Researcher: The target is an HPt domain-containing protein: MSDGGNPREWIAEYIPDLEQRMNAFAVEAMEMDEELKEAFCSELALQSGELEAGLRDNDHERIRRAAHSIKGMGGTIGLPEISVLAEEIGSCVKEGREERCAELARAFIQWSRNYTGQGS

The starting design is a 63-residue minibinder: PPELRKLRRILRRLERAFERFRRADDDDDDYDDDDWIRFLRNIQRRYFRRYIRVEARRALRRQ

Predicted complex (target, then binder):
Amino acid sequence: MSDGGNPREWIAEYIPDLEQRMNAFAVEAMEMDEELKEAFCSELALQSGELEAGLRDNDHERIRRAAHSIKGMGGTIGLPEISVLAEEIGSCVKEGREERCAELARAFIQWSRNYTGQGS
Amino acid sequence: PPELRKLRRILRRLERAFERFRRADDDDDDYDDDDWIRFLRNIQRRYFRRYIRVEARRALRRQ
Repeated sequence: MSDGGNPREWIAEYIPDLEQRMNAFAVEAMEMDEELKEAFCSELALQSGELEAGLRDNDHERIRRAAHSIKGMGGTIGLPEISVLAEEIGSCVKEGREERCAELARAFIQWSRNYTGQGS
Repeated sequence: PPELRKLRRILRRLERAFERFRRADDDDDDYDDDDWIRFLRNIQRRYFRRYIRVEARRALRRQ
């Protein structure tokens, strides 16, 4: 069960080639001060809500849009593993792998709640 | 001012990172740009509010 630990570790259980794929999203690390973290947490909460609603409504386009936004953001803030996860969610939607898509999306939503402090 | 210089550095690095992802991701449309723009504007707003708070505090101390 994914718990709120290091996202790299639990994502690797779903995506065995995570380390190789992270290279596409690795950029020079930025210092995460409070303003940048707050902006990222706000965006995470928004996109997590979009994923959640997409799963509930079986709205594949909504899931795809949210995943694409997360993909562009994760590596930028020093979490390229989140970008890989989002890329895989998007691929699952395009390929019709609904069970895996839901599995990955729910794992992301759970992690996002812990990261943003919403699941205290 | 230091807060605005930091904002400019952060935005430049984010823009370079986003451009790199855009080049590598050739199968999506332009709605990503709207989400990315919202994220950048959110960052700009937060740093500008911080700058205003710092300058207001400095002005009050000088009065």

Where do they meet?

Modeller: Every structure and effect described here comes from computational prediction, not measurement. The binder's two helices cover a largely nonpolar target patch including Met30, Leu36, Ala39, Gly72, Met73 and Thr76. Target Glu31, Asp33 and Glu35 form an acidic edge, while target Arg64, Arg65 and His68 face the binder's acidic connecting loop. Each candidate is built on the best design so far, the template, and compared with it.

Researcher: What happens to binding when the binder carries p.Leu14Asp/p.Asp28Tyr?

Modeller: It probably deteriorates. Binder Leu14, in the first helix, rests against target Met30 and Thr76, while loop position 28 has no stable contact. The candidate has no reliable pose, but burying a charge beside methionine is a plausible cost.

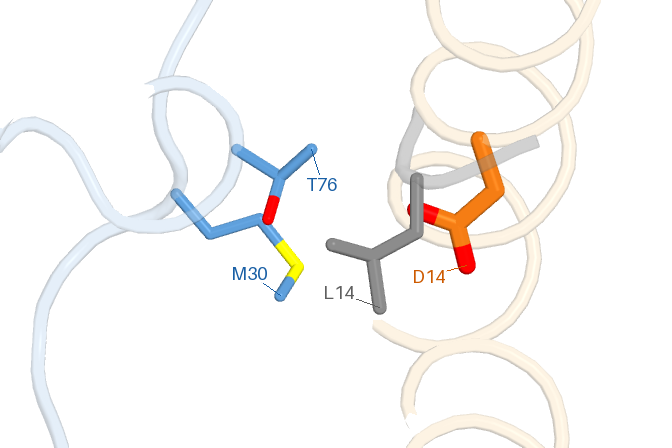
Replacement p.Leu14Asp beside target Met30 and Thr76, with the old side chain gray, the new one orange and target residues blue. In every panel, a dashed line is a polar contact in that particular model; some don't hold up in repeat predictions, and the text doesn't count them.

Researcher: How would binding shift with p.Asp35Leu/p.Asn42Leu?

Modeller: It would likely weaken. In the binder's second helix, Asp35 hydrogen-bonds to target Ser69 and Asn42 touches target Ala39. Leucine cannot supply that hydrogen bond, which may matter, though the new contacts are uncertain.

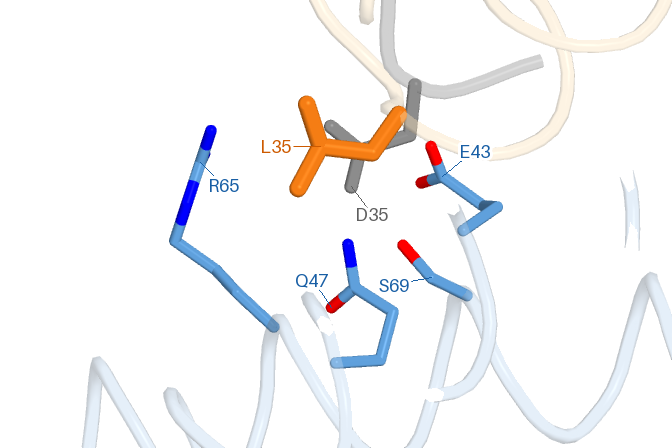
Replacement p.Asp35Leu with target Glu43, Gln47, Arg65 and Ser69.

Researcher: Summarise the consequence of p.Phe21Ser/p.Asp25His/p.Arg38His/p.Arg46Lys.

Modeller: Reduced binding is predicted. Binder Phe21 nestles among target Phe25, Val27 and Gly72, and binder Asp25, Arg38 and Arg46 form salt bridges with target Lys71, Glu43 and Glu38, respectively. With all four changed and no dependable pose, none can be singled out.

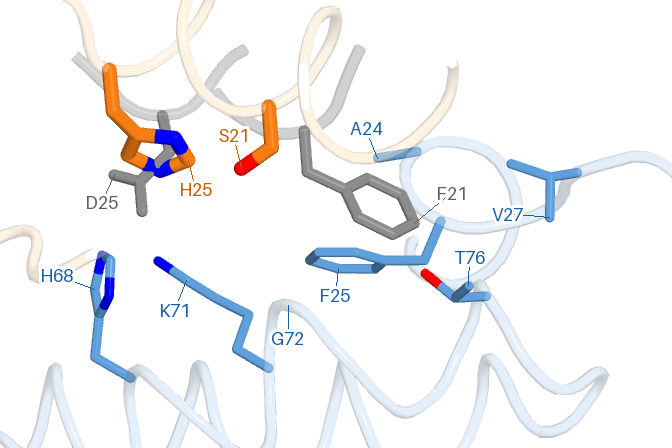
Replacements p.Phe21Ser/p.Asp25His overlaid on the template pose, with target Phe25, Val27, His68 and Lys71.

Researcher: Does p.Phe21Leu/p.Ile43Ser reduce affinity?

Modeller: Yes, predicted affinity falls sharply, and the binder's placement becomes unclear. The binder loses its Phe21 ring and Ile43, which leans on target Leu36. Shrinking the nonpolar surface of both helices probably leaves the patch poorly covered.

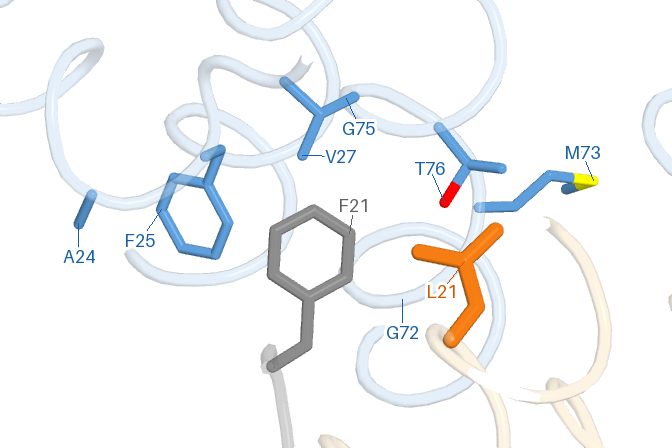
Replacement p.Phe21Leu overlaid on the template pose, with target Phe25, Val27, Gly72 and Thr76.

Researcher: Does p.Arg13Asn/p.Asp35His/p.Trp36Leu/p.Phe39Ile give the target a stronger partner?

Modeller: No, a much weaker one is predicted. Binder Arg13 hydrogen-bonds to the target backbone at Glu28 and Ala29, and binder Asp35 to target Ser69. Binder Trp36 meets target Thr76, and binder Phe39 meets target Ala39, Glu43 and Met73. Smaller side chains may leave gaps where the rings sit, but there is no trustworthy pose to show it.

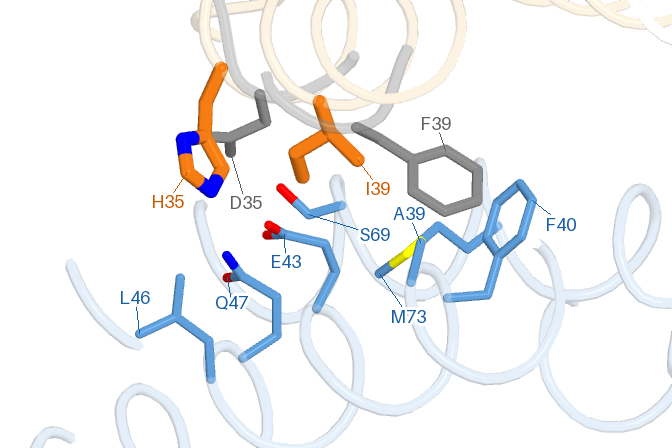
Replacements p.Phe39Ile/p.Asp35His with target Ala39, Glu43, Ser69 and Met73.

Researcher: What happens with p.Tyr47Arg?

Modeller: Binding probably deteriorates greatly. Binder Tyr47, in the second helix, hydrogen-bonds to target Asp33 and lies against target Glu35. Arginine complements their charge yet yields no convincing pose, suggesting that tyrosine's shape and hydroxyl matter more.

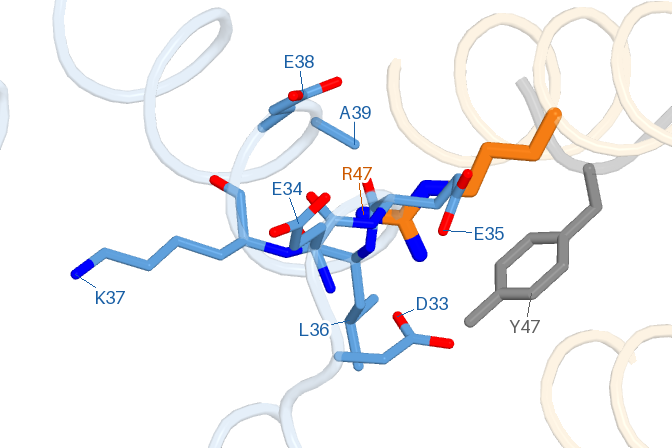
Replacement p.Tyr47Arg overlaid on the template pose, with target Asp33, Glu35 and Leu36.

Researcher: How would binding shift with p.Lys6Leu?

Modeller: It would probably strengthen greatly, and this becomes the template. In the first helix, lysine's salt bridge to target Asp33 gives way to leucine resting against target Glu31, and the binder repositions. Binder Arg9 gains a salt bridge to target Glu31, while binder Arg20 and Phe21 reach target Glu28 and His68, respectively. Binder Leu14 leaves target Thr76, and binder Phe21 leaves target Phe25 and Gly75. The gain may reflect this new seating as much as leucine's own contact.

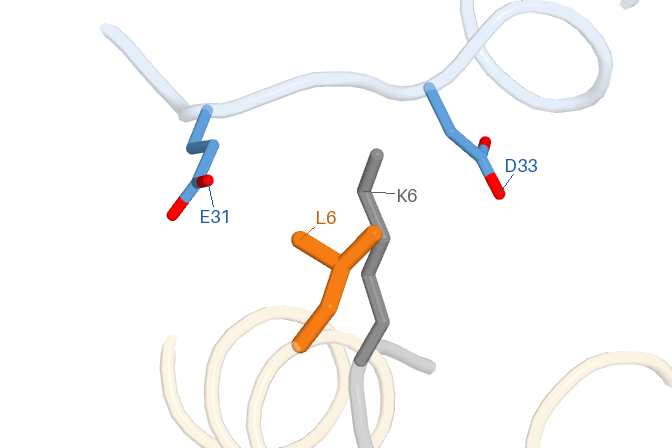
Replacement p.Lys6Leu with target Glu31 and Asp33.

Researcher: What is the consequence of p.Tyr47Trp?

Modeller: Greatly reduced binding is predicted. Tryptophan still touches target Glu35 and Leu36 but loses tyrosine's hydrogen bonds to target Asp33 and the Leu36 backbone. Binder Asp28 also loses a salt bridge to target Lys94. An aromatic ring alone seems insufficient.

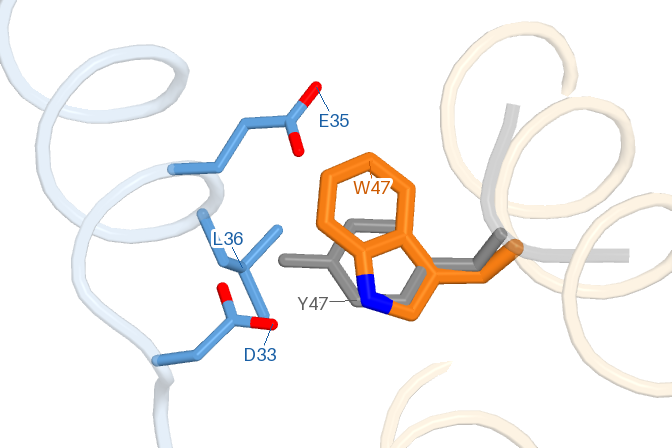
Replacement p.Tyr47Trp with target Asp33, Glu35 and Leu36.

Researcher: Does p.Asp35Pro reduce affinity?

Modeller: Yes, it is expected to. In this template, binder Asp35 forms a salt bridge with target Arg65, whereas proline only grazes target Glu43, Gln47 and Ser69. Binder Asp34 also loses its hydrogen bond to target His68, so a looser hold on this polar edge is a likely cause.

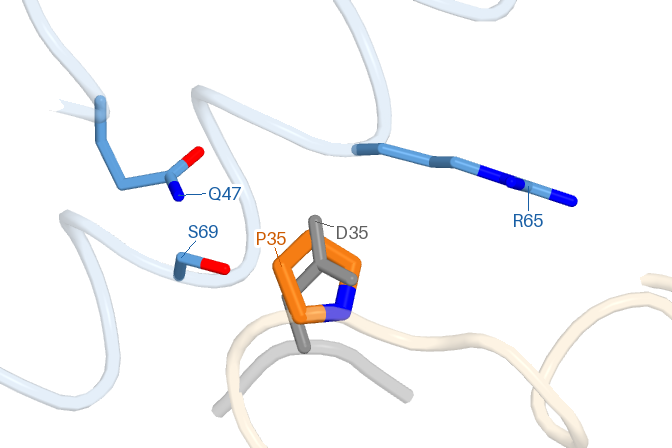
Replacement p.Asp35Pro with target Gln47, Arg65 and Ser69.

Researcher: Does p.Asp35Pro/p.Trp36Phe make a stronger partner?

Modeller: No, a weaker one is predicted. The bridge to target Arg65 disappears again. Phenylalanine keeps tryptophan's contacts with target Ser69, Gly72 and Met73 but misses Phe40. Since the proline is unfavorable alone, the smaller ring need not be responsible.

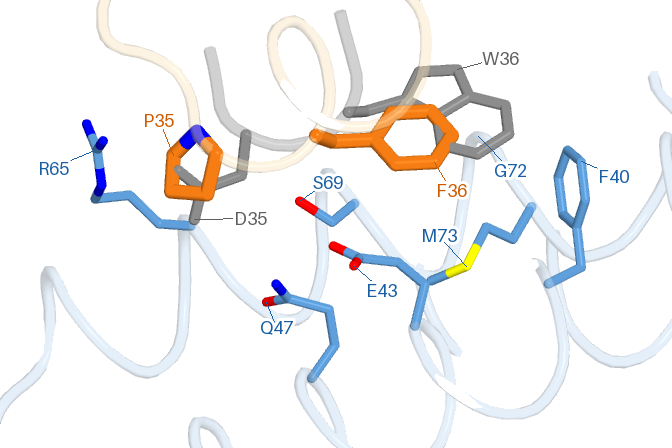
Replacements p.Asp35Pro/p.Trp36Phe with target Phe40, Arg65, Ser69 and Met73.

Researcher: What happens with p.Arg13Gly/p.Asp28Glu?

Modeller: Predicted binding improves, and both replacements enter the template. Glycine gives up arginine's backbone hydrogen bonds to target Glu28 and Ala29 and just brushes Met30, while the new glutamate drops the bridge to target Lys94. A repulsion between binder Arg38 and target Arg65 also disappears, but the contacts do not clearly explain the gain.

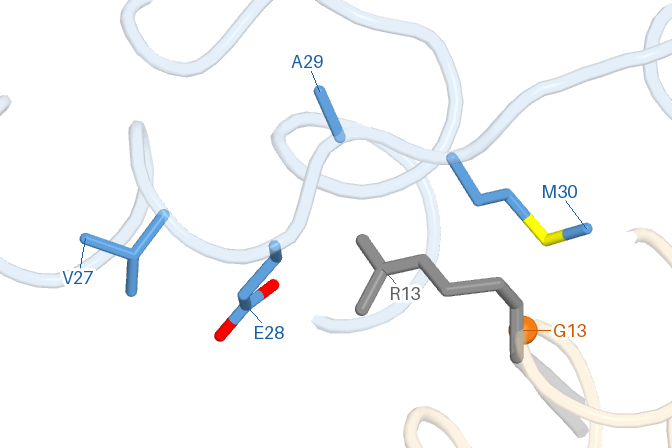
Replacement p.Arg13Gly with target Glu28, Ala29 and Met30.

Researcher: How would binding shift with p.Leu14Pro?

Modeller: It would likely weaken severely, with no clear pose. Proline removes the leucine that covers target Met30 and, lacking a backbone amide hydrogen, may also disrupt the first helix.

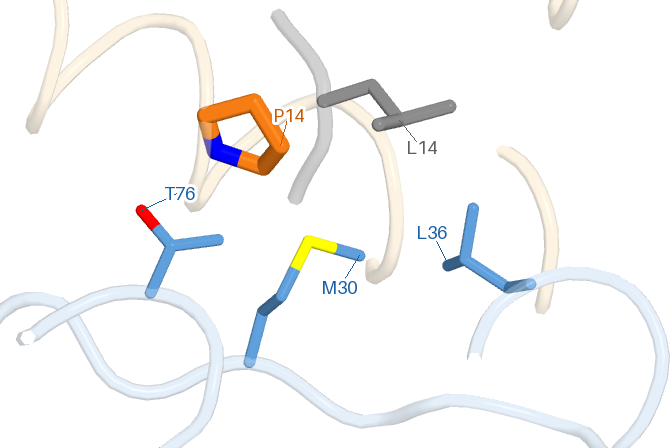
Replacement p.Leu14Pro overlaid on the template pose, with target Met30, Leu36 and Thr76.

Researcher: Summarise the effect of p.Leu14Arg/p.Asp25Glu.

Modeller: Much reduced binding is predicted. A charge replaces leucine against target Met30, and the side chain that hydrogen-bonds to target His68 lengthens. The new arrangement is uncertain, but the earlier position 14 candidates make leucine's loss the likelier cause.

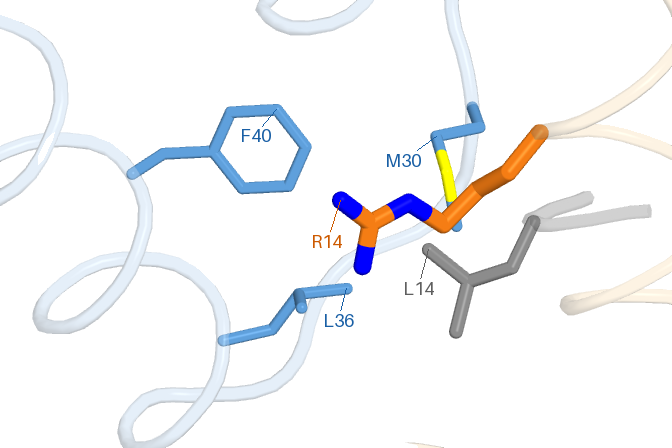
Replacement p.Leu14Arg overlaid on the template pose, with target Met30, Leu36 and Phe40.

Researcher: Does p.Arg20Asn/p.Asp25Gln reduce affinity?

Modeller: No, predicted affinity stays about level, and the template is unchanged. Binder position 20 loses its packing and backbone hydrogen bond with target Glu28, while glutamine preserves the hydrogen bond to target His68. Binder Arg20 and the charge at position 25 both look dispensable, unless their effects cancel.

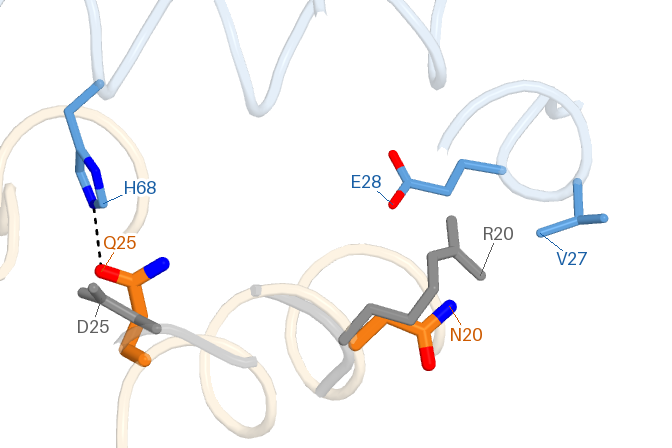
Replacements p.Arg20Asn/p.Asp25Gln with target Val27, Glu28 and His68.

Researcher: Does p.Leu14Gln/p.Phe21Tyr give a stronger partner?

Modeller: No, a far weaker one is predicted, with no reliable placement. Binder Leu14 covers target Met30, and binder Phe21 lies against target His68 and Gly72. Both replacements add polar groups, which may be costly to bury without hydrogen-bond partners.

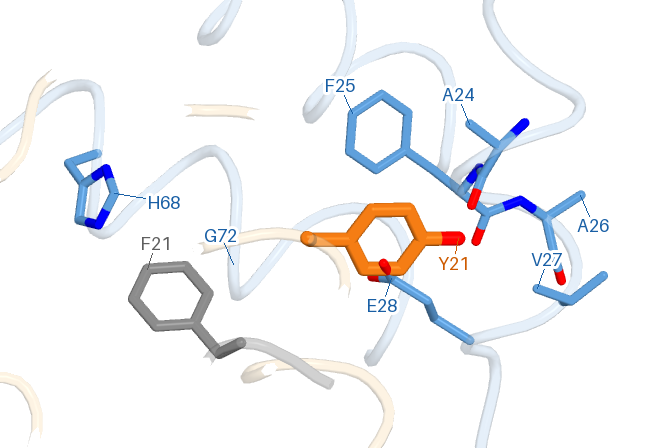
Replacement p.Phe21Tyr overlaid on the template pose, with target Val27, His68 and Gly72.

Researcher: What happens with p.Asp33Pro/p.Tyr47Arg?

Modeller: Binding probably deteriorates greatly, and the pose is unresolved. The binder's own Asp33, in the loop, only skims target Arg65, whereas its Tyr47 engages target Asp33, Glu35 and Leu36. Arginine alone is very unfavorable in the starting design, so it could account for this too.

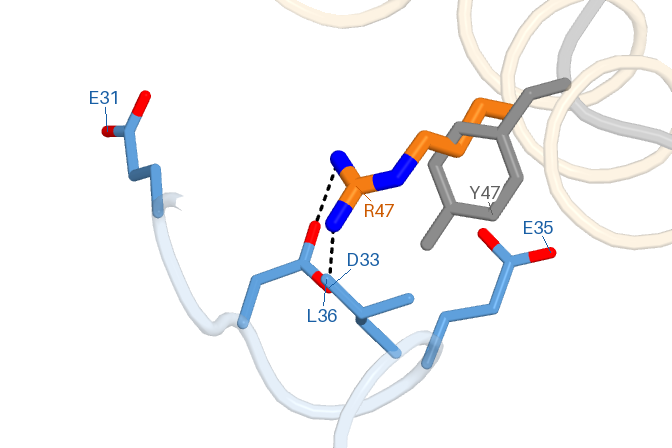
Replacement p.Tyr47Arg with target Glu31, Asp33, Glu35 and Leu36.

Researcher: How would binding shift with p.Asp25Asn/p.Asp29Glu/p.Trp36Phe/p.Ile43Leu?

Modeller: It would probably strengthen, and all four join the template. Asparagine retains the hydrogen bond to target His68, loop position 29 gives up a faint contact with target Arg64, and phenylalanine keeps target Phe40, Ser69, Gly72 and Met73 covered. Leucine settles against target Leu36 and Phe40, where isoleucine scarcely reaches Leu36 and Ala39. That closer fit is a plausible explanation, though no candidate isolates it.

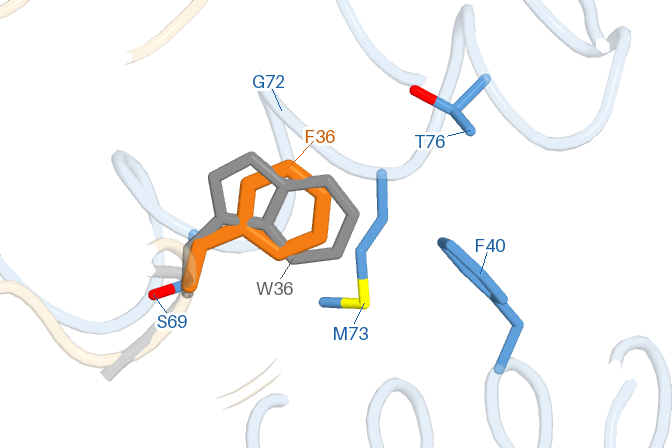
Replacement p.Trp36Phe with target Phe40, Ser69, Gly72 and Met73.

Researcher: What is the consequence of p.Leu14Lys/p.Asp33Asn/p.Phe36Leu/p.Tyr47Trp?

Modeller: Greatly reduced binding is predicted, without a dependable pose. The candidate puts a charge by target Met30, alters a loop residue making a backbone hydrogen bond with target Arg65, and removes the ring against target Phe40. It also repeats the tryptophan that alone costs binder Tyr47's hydrogen bonds, so several losses may add up.

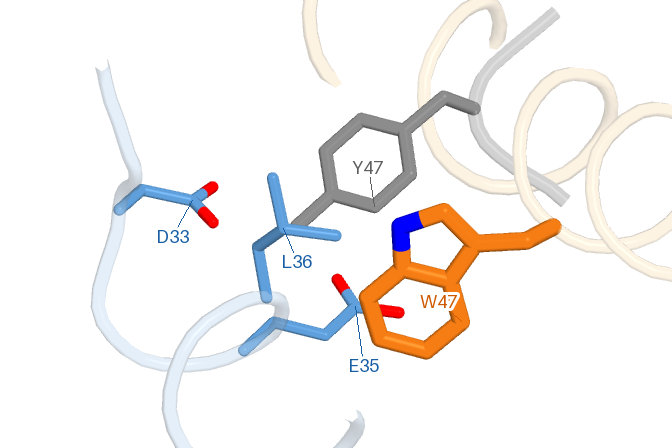
Replacement p.Tyr47Trp overlaid on the template pose, with target Asp33, Glu35 and Leu36.

Researcher: Does p.Asp30Pro/p.Arg50Lys reduce affinity?

Modeller: Yes, predicted affinity drops steeply. Binder Arg50 bridges target Asp33 and Glu35, while binder Asp30 hardly meets target Arg64. Lysine may not span both acids as arginine's broad guanidinium group does, or proline may distort the loop. The uncertain pose leaves both possibilities open.

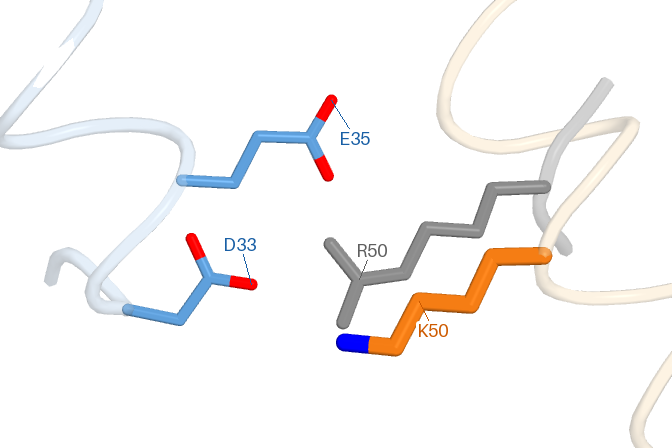
Replacement p.Arg50Lys overlaid on the template pose, with target Asp33 and Glu35.

Researcher: Which design is best overall?

Modeller: The one carrying p.Lys6Leu/p.Arg13Gly/p.Asp25Asn/p.Asp28Glu/p.Asp29Glu/p.Trp36Phe/p.Ile43Leu has a confidently modelled interface and far better predicted binding than the start: PPELRLLRRILRGLERAFERFRRANDDEEDYDDDDFIRFLRNLQRRYFRRYIRVEARRALRRQ

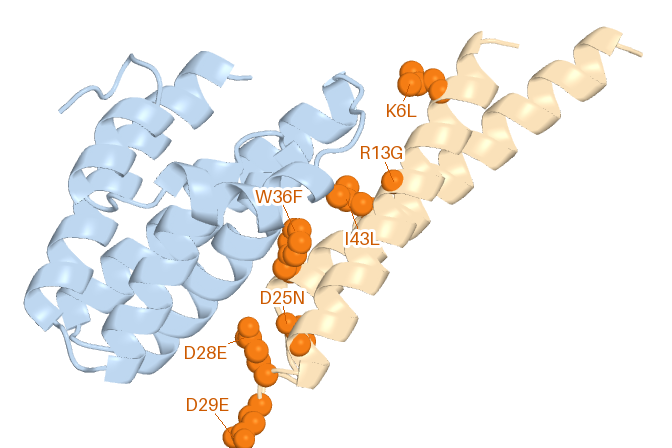
The whole final complex, with the target pale blue, the binder pale orange and side chains that differ from the start as orange spheres.

Researcher: What does this target want from a binder?

Modeller: The predictions favor a nonpolar centre: binder Leu14 against target Met30, binder Phe21 against target His68 and Gly72, and binder Phe36, Phe39 and Leu43 around target Phe40. Leucine at binder position 6, beside target Glu31, is the only replacement shown to help on its own.

At the acidic edge, they favor binder Tyr47 hydrogen-bonding to target Asp33 and the Leu36 backbone, with binder Arg9, Arg46 and Arg50 supplying salt bridges. At the other edge, they favor binder Asp35 paired with target Arg65, and a hydrogen-bonding side chain at position 25, not necessarily charged, for target His68. The binder's arginines at 13 and 20 appear expendable.

The predictions disfavor proline at binder position 14 or 35, and arginine or tryptophan at 47. With less certainty, since those replacements come in combinations, they also disfavor polar or charged side chains at 14 and giving up binder Phe21 or Arg50.